Scientist: The target is a bacterial inorganic triphosphatase: MGVEIERKFLVQGSAWKTLGEPVFFRQGYLSSQKERTVRVRIEGERAVITIKSKSVGATRGEWEYPIPVADAAELLDGLCEQPLIEKYRRKIAVGAHVWEVDEFLGANAGLVVAEIELGAEDEAFDQPDWVSDEVTDDARYYNSNLIRHPYCNW

The starting design is an 87-residue minibinder: GSDKEEPYKSLLKFILSALDYPDYLENEEEQQEFIRKFVRFLIKYRRVLKNNDDEAKKKFNDDAAELEKFFAEAKKKKEEEEKKKKQ

The predicted pose of the binder on its target:
């Protein structure tokens, strides 16, 4: 459990579509409250449950545990807030970093967001040609917000 | 309506309170056991909602209370161990 430094970008062009292997993600929230979230996600043929708390002093909690895919499917279908988020994630290596490019489906179709995790806020990284505007601080692009305010309604 | 959602709210509240005390679940085996119990409780809760069975509701509430007790005992044990190390 730790601190993530993550930056989000829009993409441009189509070059990213041939990079990396797309993996189908299906995810939802047992609780999407911003102070404490409980997320269930199927990632291809594996599944995880992720619990995040708000920061208290120096403590920031993120706990992620594998769970059986069948249990995850039952939770997503029966208990998670609707609608679910579905997307393809591609991991694309660029220099010393790995970008995660999410191509959203369903109510968020047409949205593609690229993310890169950094070791420090000012860490330098190569921006490939298919990366465009930074949207890190735009809350509309948070997955938890896309369930209530999907791209199709922007 | 509201009585069908009470076990879900209780279990979710328990999970959210667990997020305030991450350190006493630092043992990987205890963490896995907690998550396993939590996931199984959620599956039982879904079945309670679907079946509307009073016996199943009681059983689920009893299981949720047991999970809360397990968590509270783990916290107490860690606090006692920390006191011994400081003495």
């Amino acid at each position: 459990m730790g601190v993530e430094i993550e930056r989000k970008f829009l993409v441009q062009g189509s070059a990213w579509k041939t990079l990396g292997e797309p993996v189908f993600f299906r995810q939802g929230y047992l609780s999407s409250q911003k102070e404490r979230t409980v997320r269930v996600r199927i990632e291809g043929e594996r599944a995880v449950i992720t619990i995040k708390s708000k920061s208290v002093g120096a403590t920031r909690g993120e706990w992620e545990y594998p769970i059986p895919v069948a249990d995850a499917a039952e939770l997503l279908d029966g208990l998670c807030e609707q609608p679910l988020i579905e997307k393809y994630r591609r991991k694309i290596a660029v220099g010393a970093h790995v970008w995660e490019v999410d191509e959203f489906l369903g109510a968020n179709a047409g949205l593609v967001v690229a993310e890169i995790e950094l070791g420090a806020e000012d860490e330098a990284f190569d921006q490939p040609d298919w990366v465009s505007d930074e949207v890190t601080d735009d809350a509309r692009y948070y997955n938890s917000n896309l369930i209530r305010h999907p791209y199709c309604n922007w | 309506g509201s009585d069908k959602e009470e076990p879900y709210k209780s279990l979710l509240k328990f999970i959210l309170s667990a997020l305030d005390y991450p350190d006493y679940l630092e043992n990987e085996e205890e963490q896995q056991e907690f998550i396993r119990k939590f996931v199984r409780f959620l599956i039982k809760y879904r079945r309670v909602l679907k079946n509307n069975d009073d016996e199943a509701k009681k059983k689920f509430n009893d299981d949720a209370a047991e999970l809360e007790k397990f968590f509270a005992e783990a916290k107490k044990k860690k606090e006692e161990e920390e006191k011994k190390k400081k003495q």

Where do they meet?

Colleague: The binder's first helix lies against the target's R36, I51 and W63. Its second runs from the target's strand residues I49 and Y65 to a helical patch of D71, E74, L75, G78 and L79. All structures and effects on binding here are computed predictions, not measurements.

Scientist: What does Q31Y/I35M do in the binder's second helix?

Colleague: That mutant is a poorer predicted binder than the starting design. Q31 and I35 both rest against the target's Y65, and I35 also reaches its I49. The mutant has no reliable placement, so a disturbed fit around Y65 is only an inference.

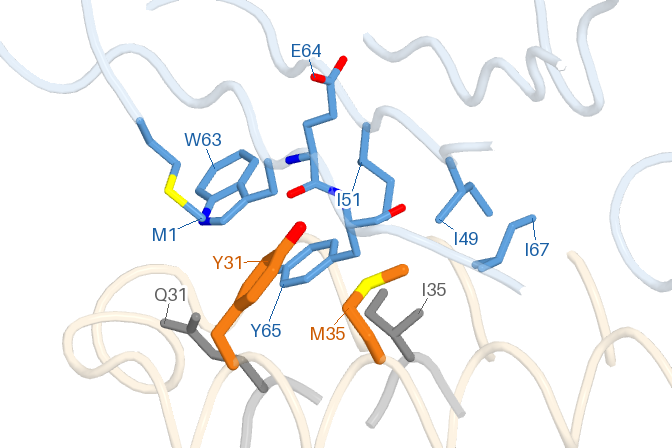
Q31Y/I35M overlaid on the earlier pose near the target's I49 and Y65, with old side chains gray, new ones orange and target residues blue. In every panel, a dashed line is a polar contact in that particular model; some don't hold up in repeat predictions, and the text doesn't count them.

Scientist: And L19K/R46Y, one substitution in each helix?

Colleague: It is predicted to diminish binding, and its position is uncertain. L19 meets the target's R36 and I51, where lysine could bring like charges together. R46 lies over the target's G78 and L79, which may not suit a rigid ring.

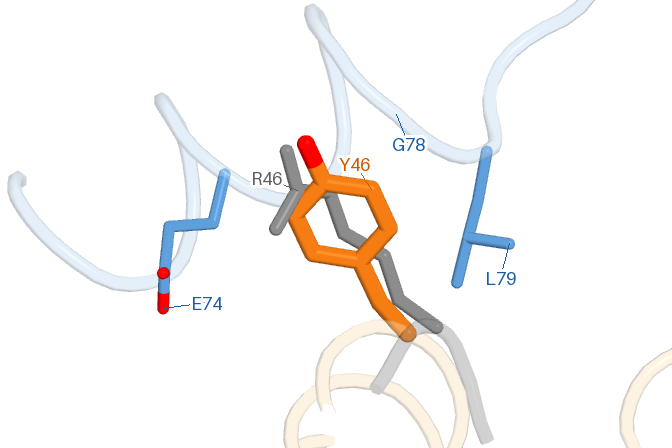
R46Y beside the target's E74, G78 and L79.

Scientist: How about L16V/F38L/V39T?

Colleague: It is less likely to bind, by the model. The original residues touch the target's R36, I49 and D71, respectively. Smaller or more polar replacements may weaken that packing, though no dependable pose emerges to show it.

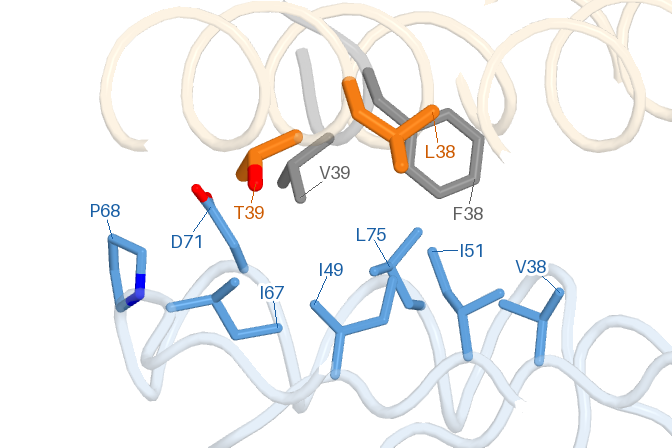
F38L and V39T overlaid on the earlier pose near the target's I49, D71 and L75.

Scientist: What about L16N/P22L in the first helix?

Colleague: This is a better predicted binder and becomes the incumbent, the design to beat. N16 trades leucine's packing against the target's R36 for a backbone hydrogen bond to it, while L22 keeps proline's contact with the target's W63. Either could help, even though the binder's Y8 leaves the target's L79 and its I35 leaves the target's I49.

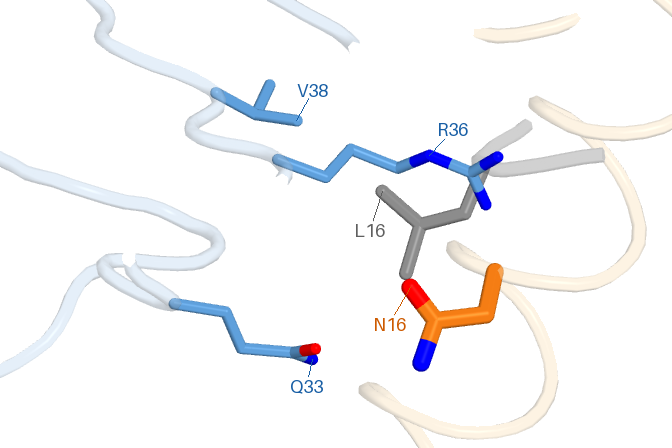
L16N near the target's Q33, R36 and V38.

Scientist: With those carried forward, how does L11F/L42Y fare?

Colleague: It is predicted to diminish binding sharply. In the incumbent, L11 touches the target's L79 and L42 its L75. Aromatic rings might crowd this leucine patch, but the mutant cannot be placed with confidence.

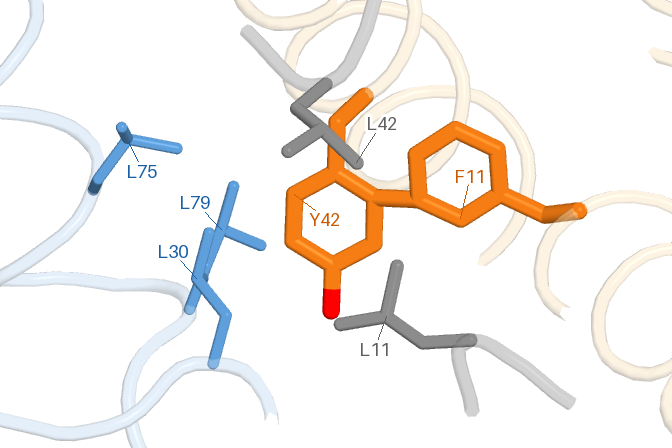
L11F/L42Y near the target's L30, L75 and L79.

Scientist: And L22Y/D23S/L42Y?

Colleague: It is a much poorer predicted binder, with no trustworthy pose. It removes D23's salt bridge to the target's R36 and enlarges the residues facing the target's W63 and L75. L42Y is shared with the previous mutant, making it a suspect, though it never appears alone.

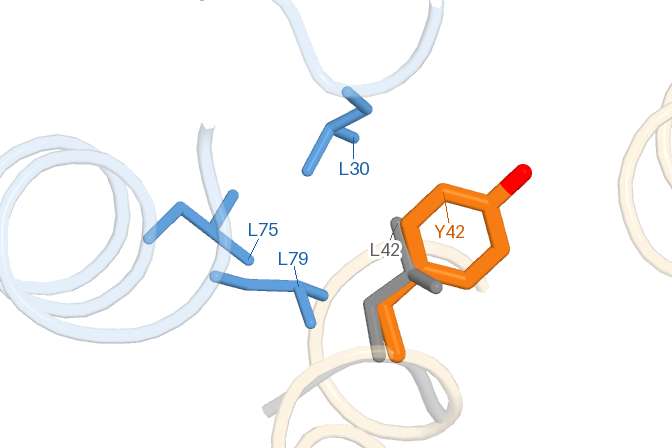
L42Y beside the target's L30, L75 and L79.

Scientist: What happens with I43Y/R46E in the second helix?

Colleague: By the model, it is far less likely to bind. The incumbent's I43 nestles against the target's D71, E74 and L75, and R46 both salt-bridges to E74 and hydrogen-bonds to its backbone. The mutant's pose is unresolved, but glutamate would plausibly repel this acidic patch.

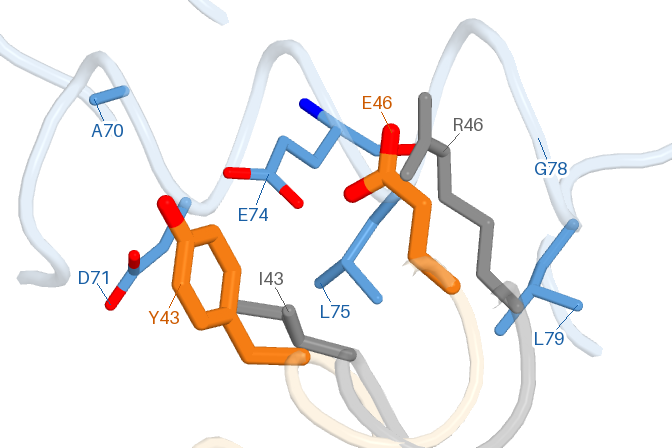
I43Y/R46E overlaid on the earlier pose near the target's D71, E74, L75 and L79.

Scientist: How about L12E/I15V/K37L?

Colleague: Predicted binding is essentially unchanged, so the incumbent stays. L12 leans on the target's S31, whereas E12 only grazes its Q33. Shortening I15 loses contact with the target's L30, and position 37 stays clear of the target either way. Those first-helix contacts seem dispensable in this design.

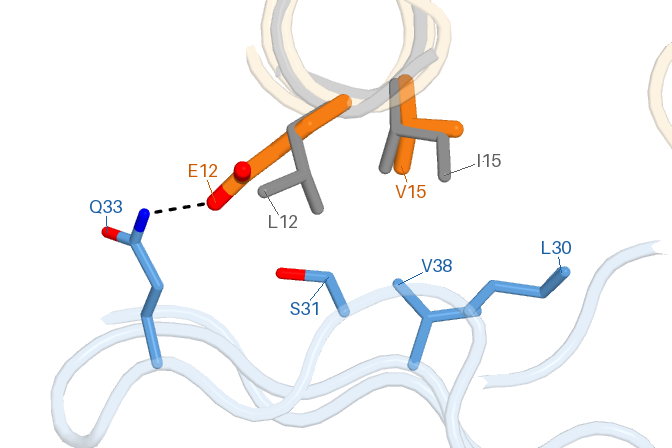
L12E and I15V near the target's L30, S31 and Q33.

Scientist: And N16G/I43Y?

Colleague: This one is predicted to diminish binding greatly, and the model cannot settle its position. Glycine could loosen the helix where N16 bonds to the target's R36. Tyrosine at 43, now in another poor mutant, may be too bulky against the target's D71, E74 and L75.

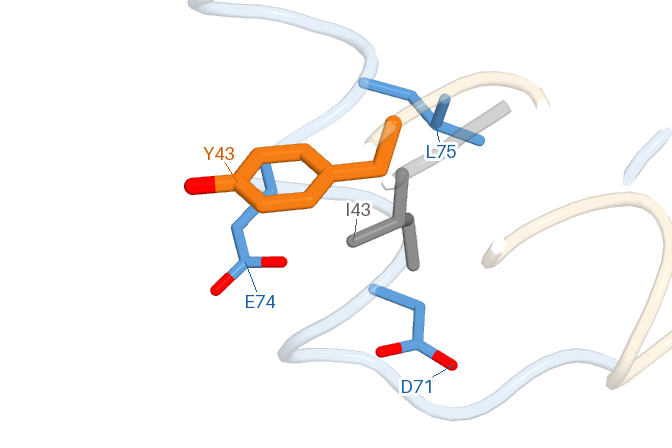
I43Y beside the target's D71, E74 and L75.

Scientist: What does L42Q/R47G do?

Colleague: It gives a far poorer predicted binder, without a credible pose. The incumbent's R47 only brushes the target's E74, so little contact is at stake, though glycine may destabilize the helix. Glutamine at 42 would replace a hydrophobic partner for the target's L75 with a polar amide.

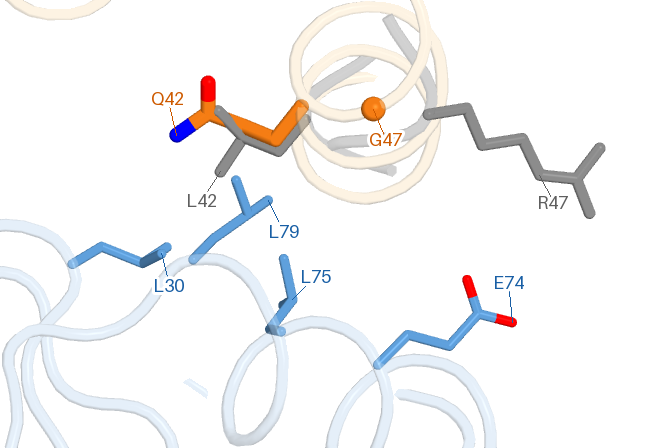
L42Q/R47G near the target's L30, E74, L75 and L79.

Scientist: What about D23A/I43L?

Colleague: It is predicted to boost binding and becomes the incumbent. A23 gives up the salt bridge to the target's R36, while L43 keeps isoleucine's partners on the target, D71, E74 and L75. The binder's I35 regains the target's I49, and L22 slips off the target's W63. The contacts leave the gain unexplained, though both new residues generally favor helices.

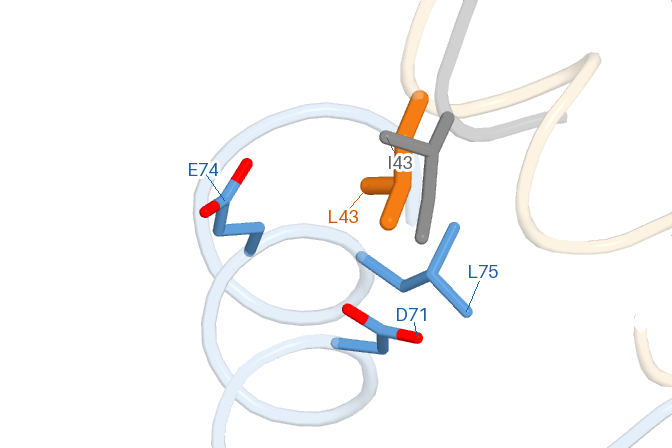
I43L beside the target's D71, E74 and L75.

Scientist: From there, how does Q32E/F38S/L49S do?

Colleague: It is much less likely to bind, by the model. E32 touches the target's Y65, as Q32 does. The binder's F38 and L49 only skim the target's I49 and L79, respectively; the serines lose even that, and I35 parts from the target's I49. Such modest changes hardly explain the drop, so the serines may also weaken the binder's own hydrophobic core.

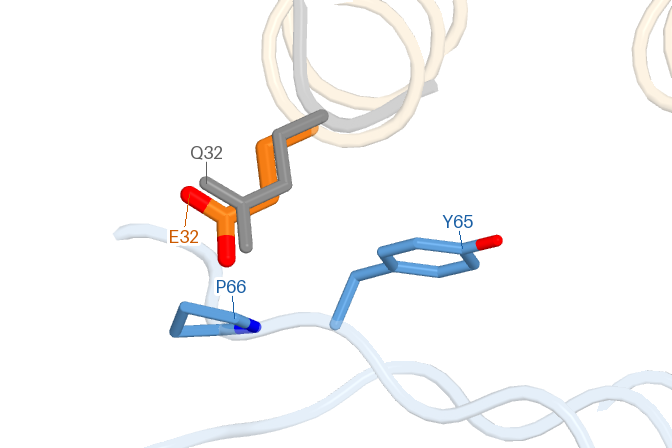
Q32E near the target's Y65 and P66.

Scientist: And Q32S/I35H/V39N?

Colleague: That is a far poorer predicted binder, whose placement is unclear. In the incumbent, Q32 meets the target's Y65, I35 its I49 and Y65, and V39 its D71 and L75. Polar replacements at 35 and 39 probably suit this largely hydrophobic stretch badly.

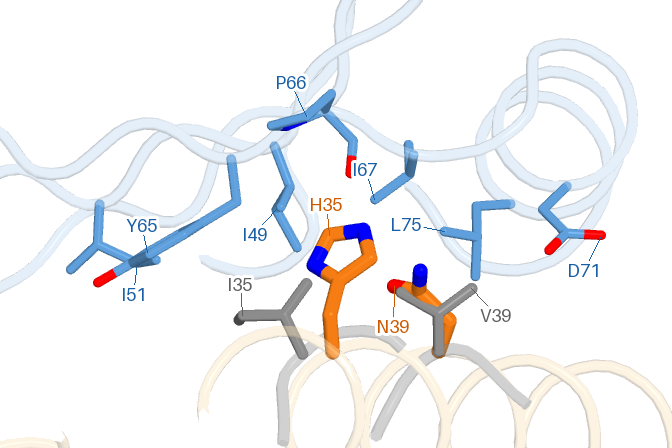
I35H and V39N overlaid on the earlier pose near the target's I49, Y65, D71 and L75.

Scientist: What comes of L11Y/L19A/Q31K?

Colleague: It is predicted to boost binding greatly, making it the new incumbent. L19 lies against the target's R36, V38 and I51, whereas A19 meets its S53 and W63. K31 loses glutamine's hydrogen bond to the target's Y65 but rests against both that ring and W63. Y11 grazes the target's L79, as leucine does, and also its L30.

Meanwhile, the binder's I15 gains the target's L30, and A18 and L22 gain its I51. The small alanine may let the first helix reseat, and lysine's long chain suits aromatic faces, but no substitution can be credited alone.

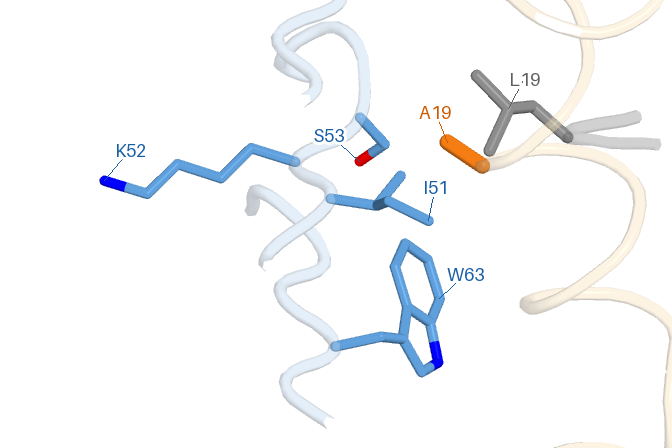
L19A near the target's I51, S53 and W63, with the old binder overlaid on the new pose.

Scientist: Building on that, what about A18F/I35Y/R46I?

Colleague: The model makes it far less likely to bind. F18 still touches the target's I51. Y35 keeps the target's I49 and Y65, adding I51 and a hydrogen bond to the backbone of W63. I46 still covers the target's E74, G78 and L79 and adds L75, but loses arginine's salt bridge and hydrogen bond.

The first helix also shifts: Y11 bonds to the backbone of the target's L30, I15 swaps L30 for the target's V38, and A19 leaves the target's S53 and W63 for R36. The new contacts apparently cannot make up for that displacement and the lost arginine.

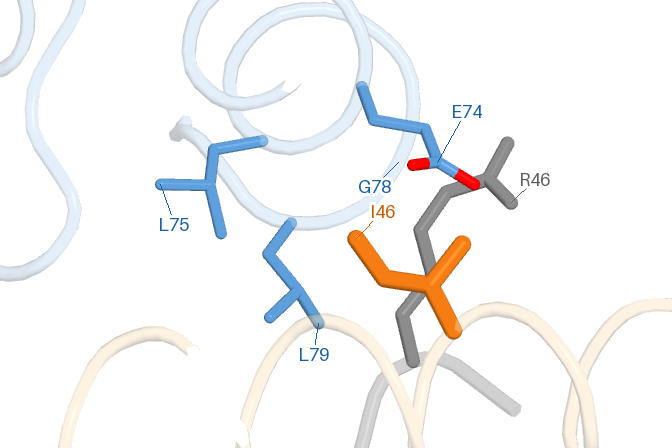
R46I beside the target's E74, L75, G78 and L79.

Scientist: And K13N/K57R, in the first and third helices?

Colleague: It is a poorer predicted binder. Neither position holds a lasting contact with the target before or after, so the interface offers no explanation.

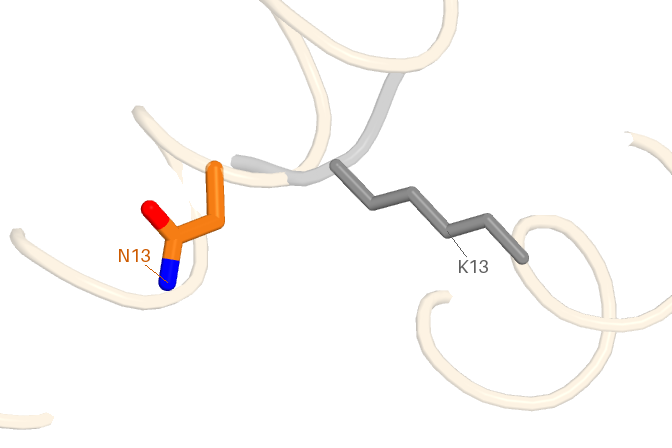
K13N, with no target residue close enough to be drawn.

Scientist: Which design comes out best overall?

Colleague: The one carrying L11Y/L16N/L19A/P22L/D23A/Q31K/I43L. It is a far better predicted binder than the start, with a confidently modelled interface: GSDKEEPYKSYLKFINSAADYLAYLENEEEKQEFIRKFVRFLLKYRRVLKNNDDEAKKKFNDDAAELEKFFAEAKKKKEEEEKKKKQ

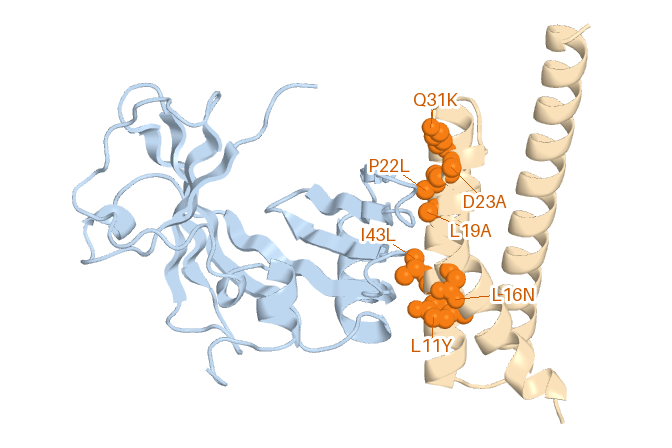
The final complex, with the target pale blue, the binder pale orange and side chains that differ from the start as orange spheres.

Scientist: So what does this target want from a binder?

Colleague: The predictions favor a hydrophobic ridge along the second helix: I35 and F38 against the target's I49, V39 by its D71, leucines at 42 and 43 against its L75, and Y45 on its L79. Arginine at 46 suits the target's E74. Around the target's W63 and Y65, they favor the long chain of K31, with E28 hydrogen-bonding to Y65 and Q32 alongside. On the first helix, alanines at 18, 19 and 23, together with L22, fit the target's I51, S53 and W63, while I15 reaches its L30. A salt bridge from position 23 appears unnecessary.

They disfavor tyrosine at 35, 42 or 43, polar residues at 35, 38, 39 or 42, glycine in the contacting helices, and replacing R46. Because every mutant combines substitutions, these preferences remain inferences about individual positions.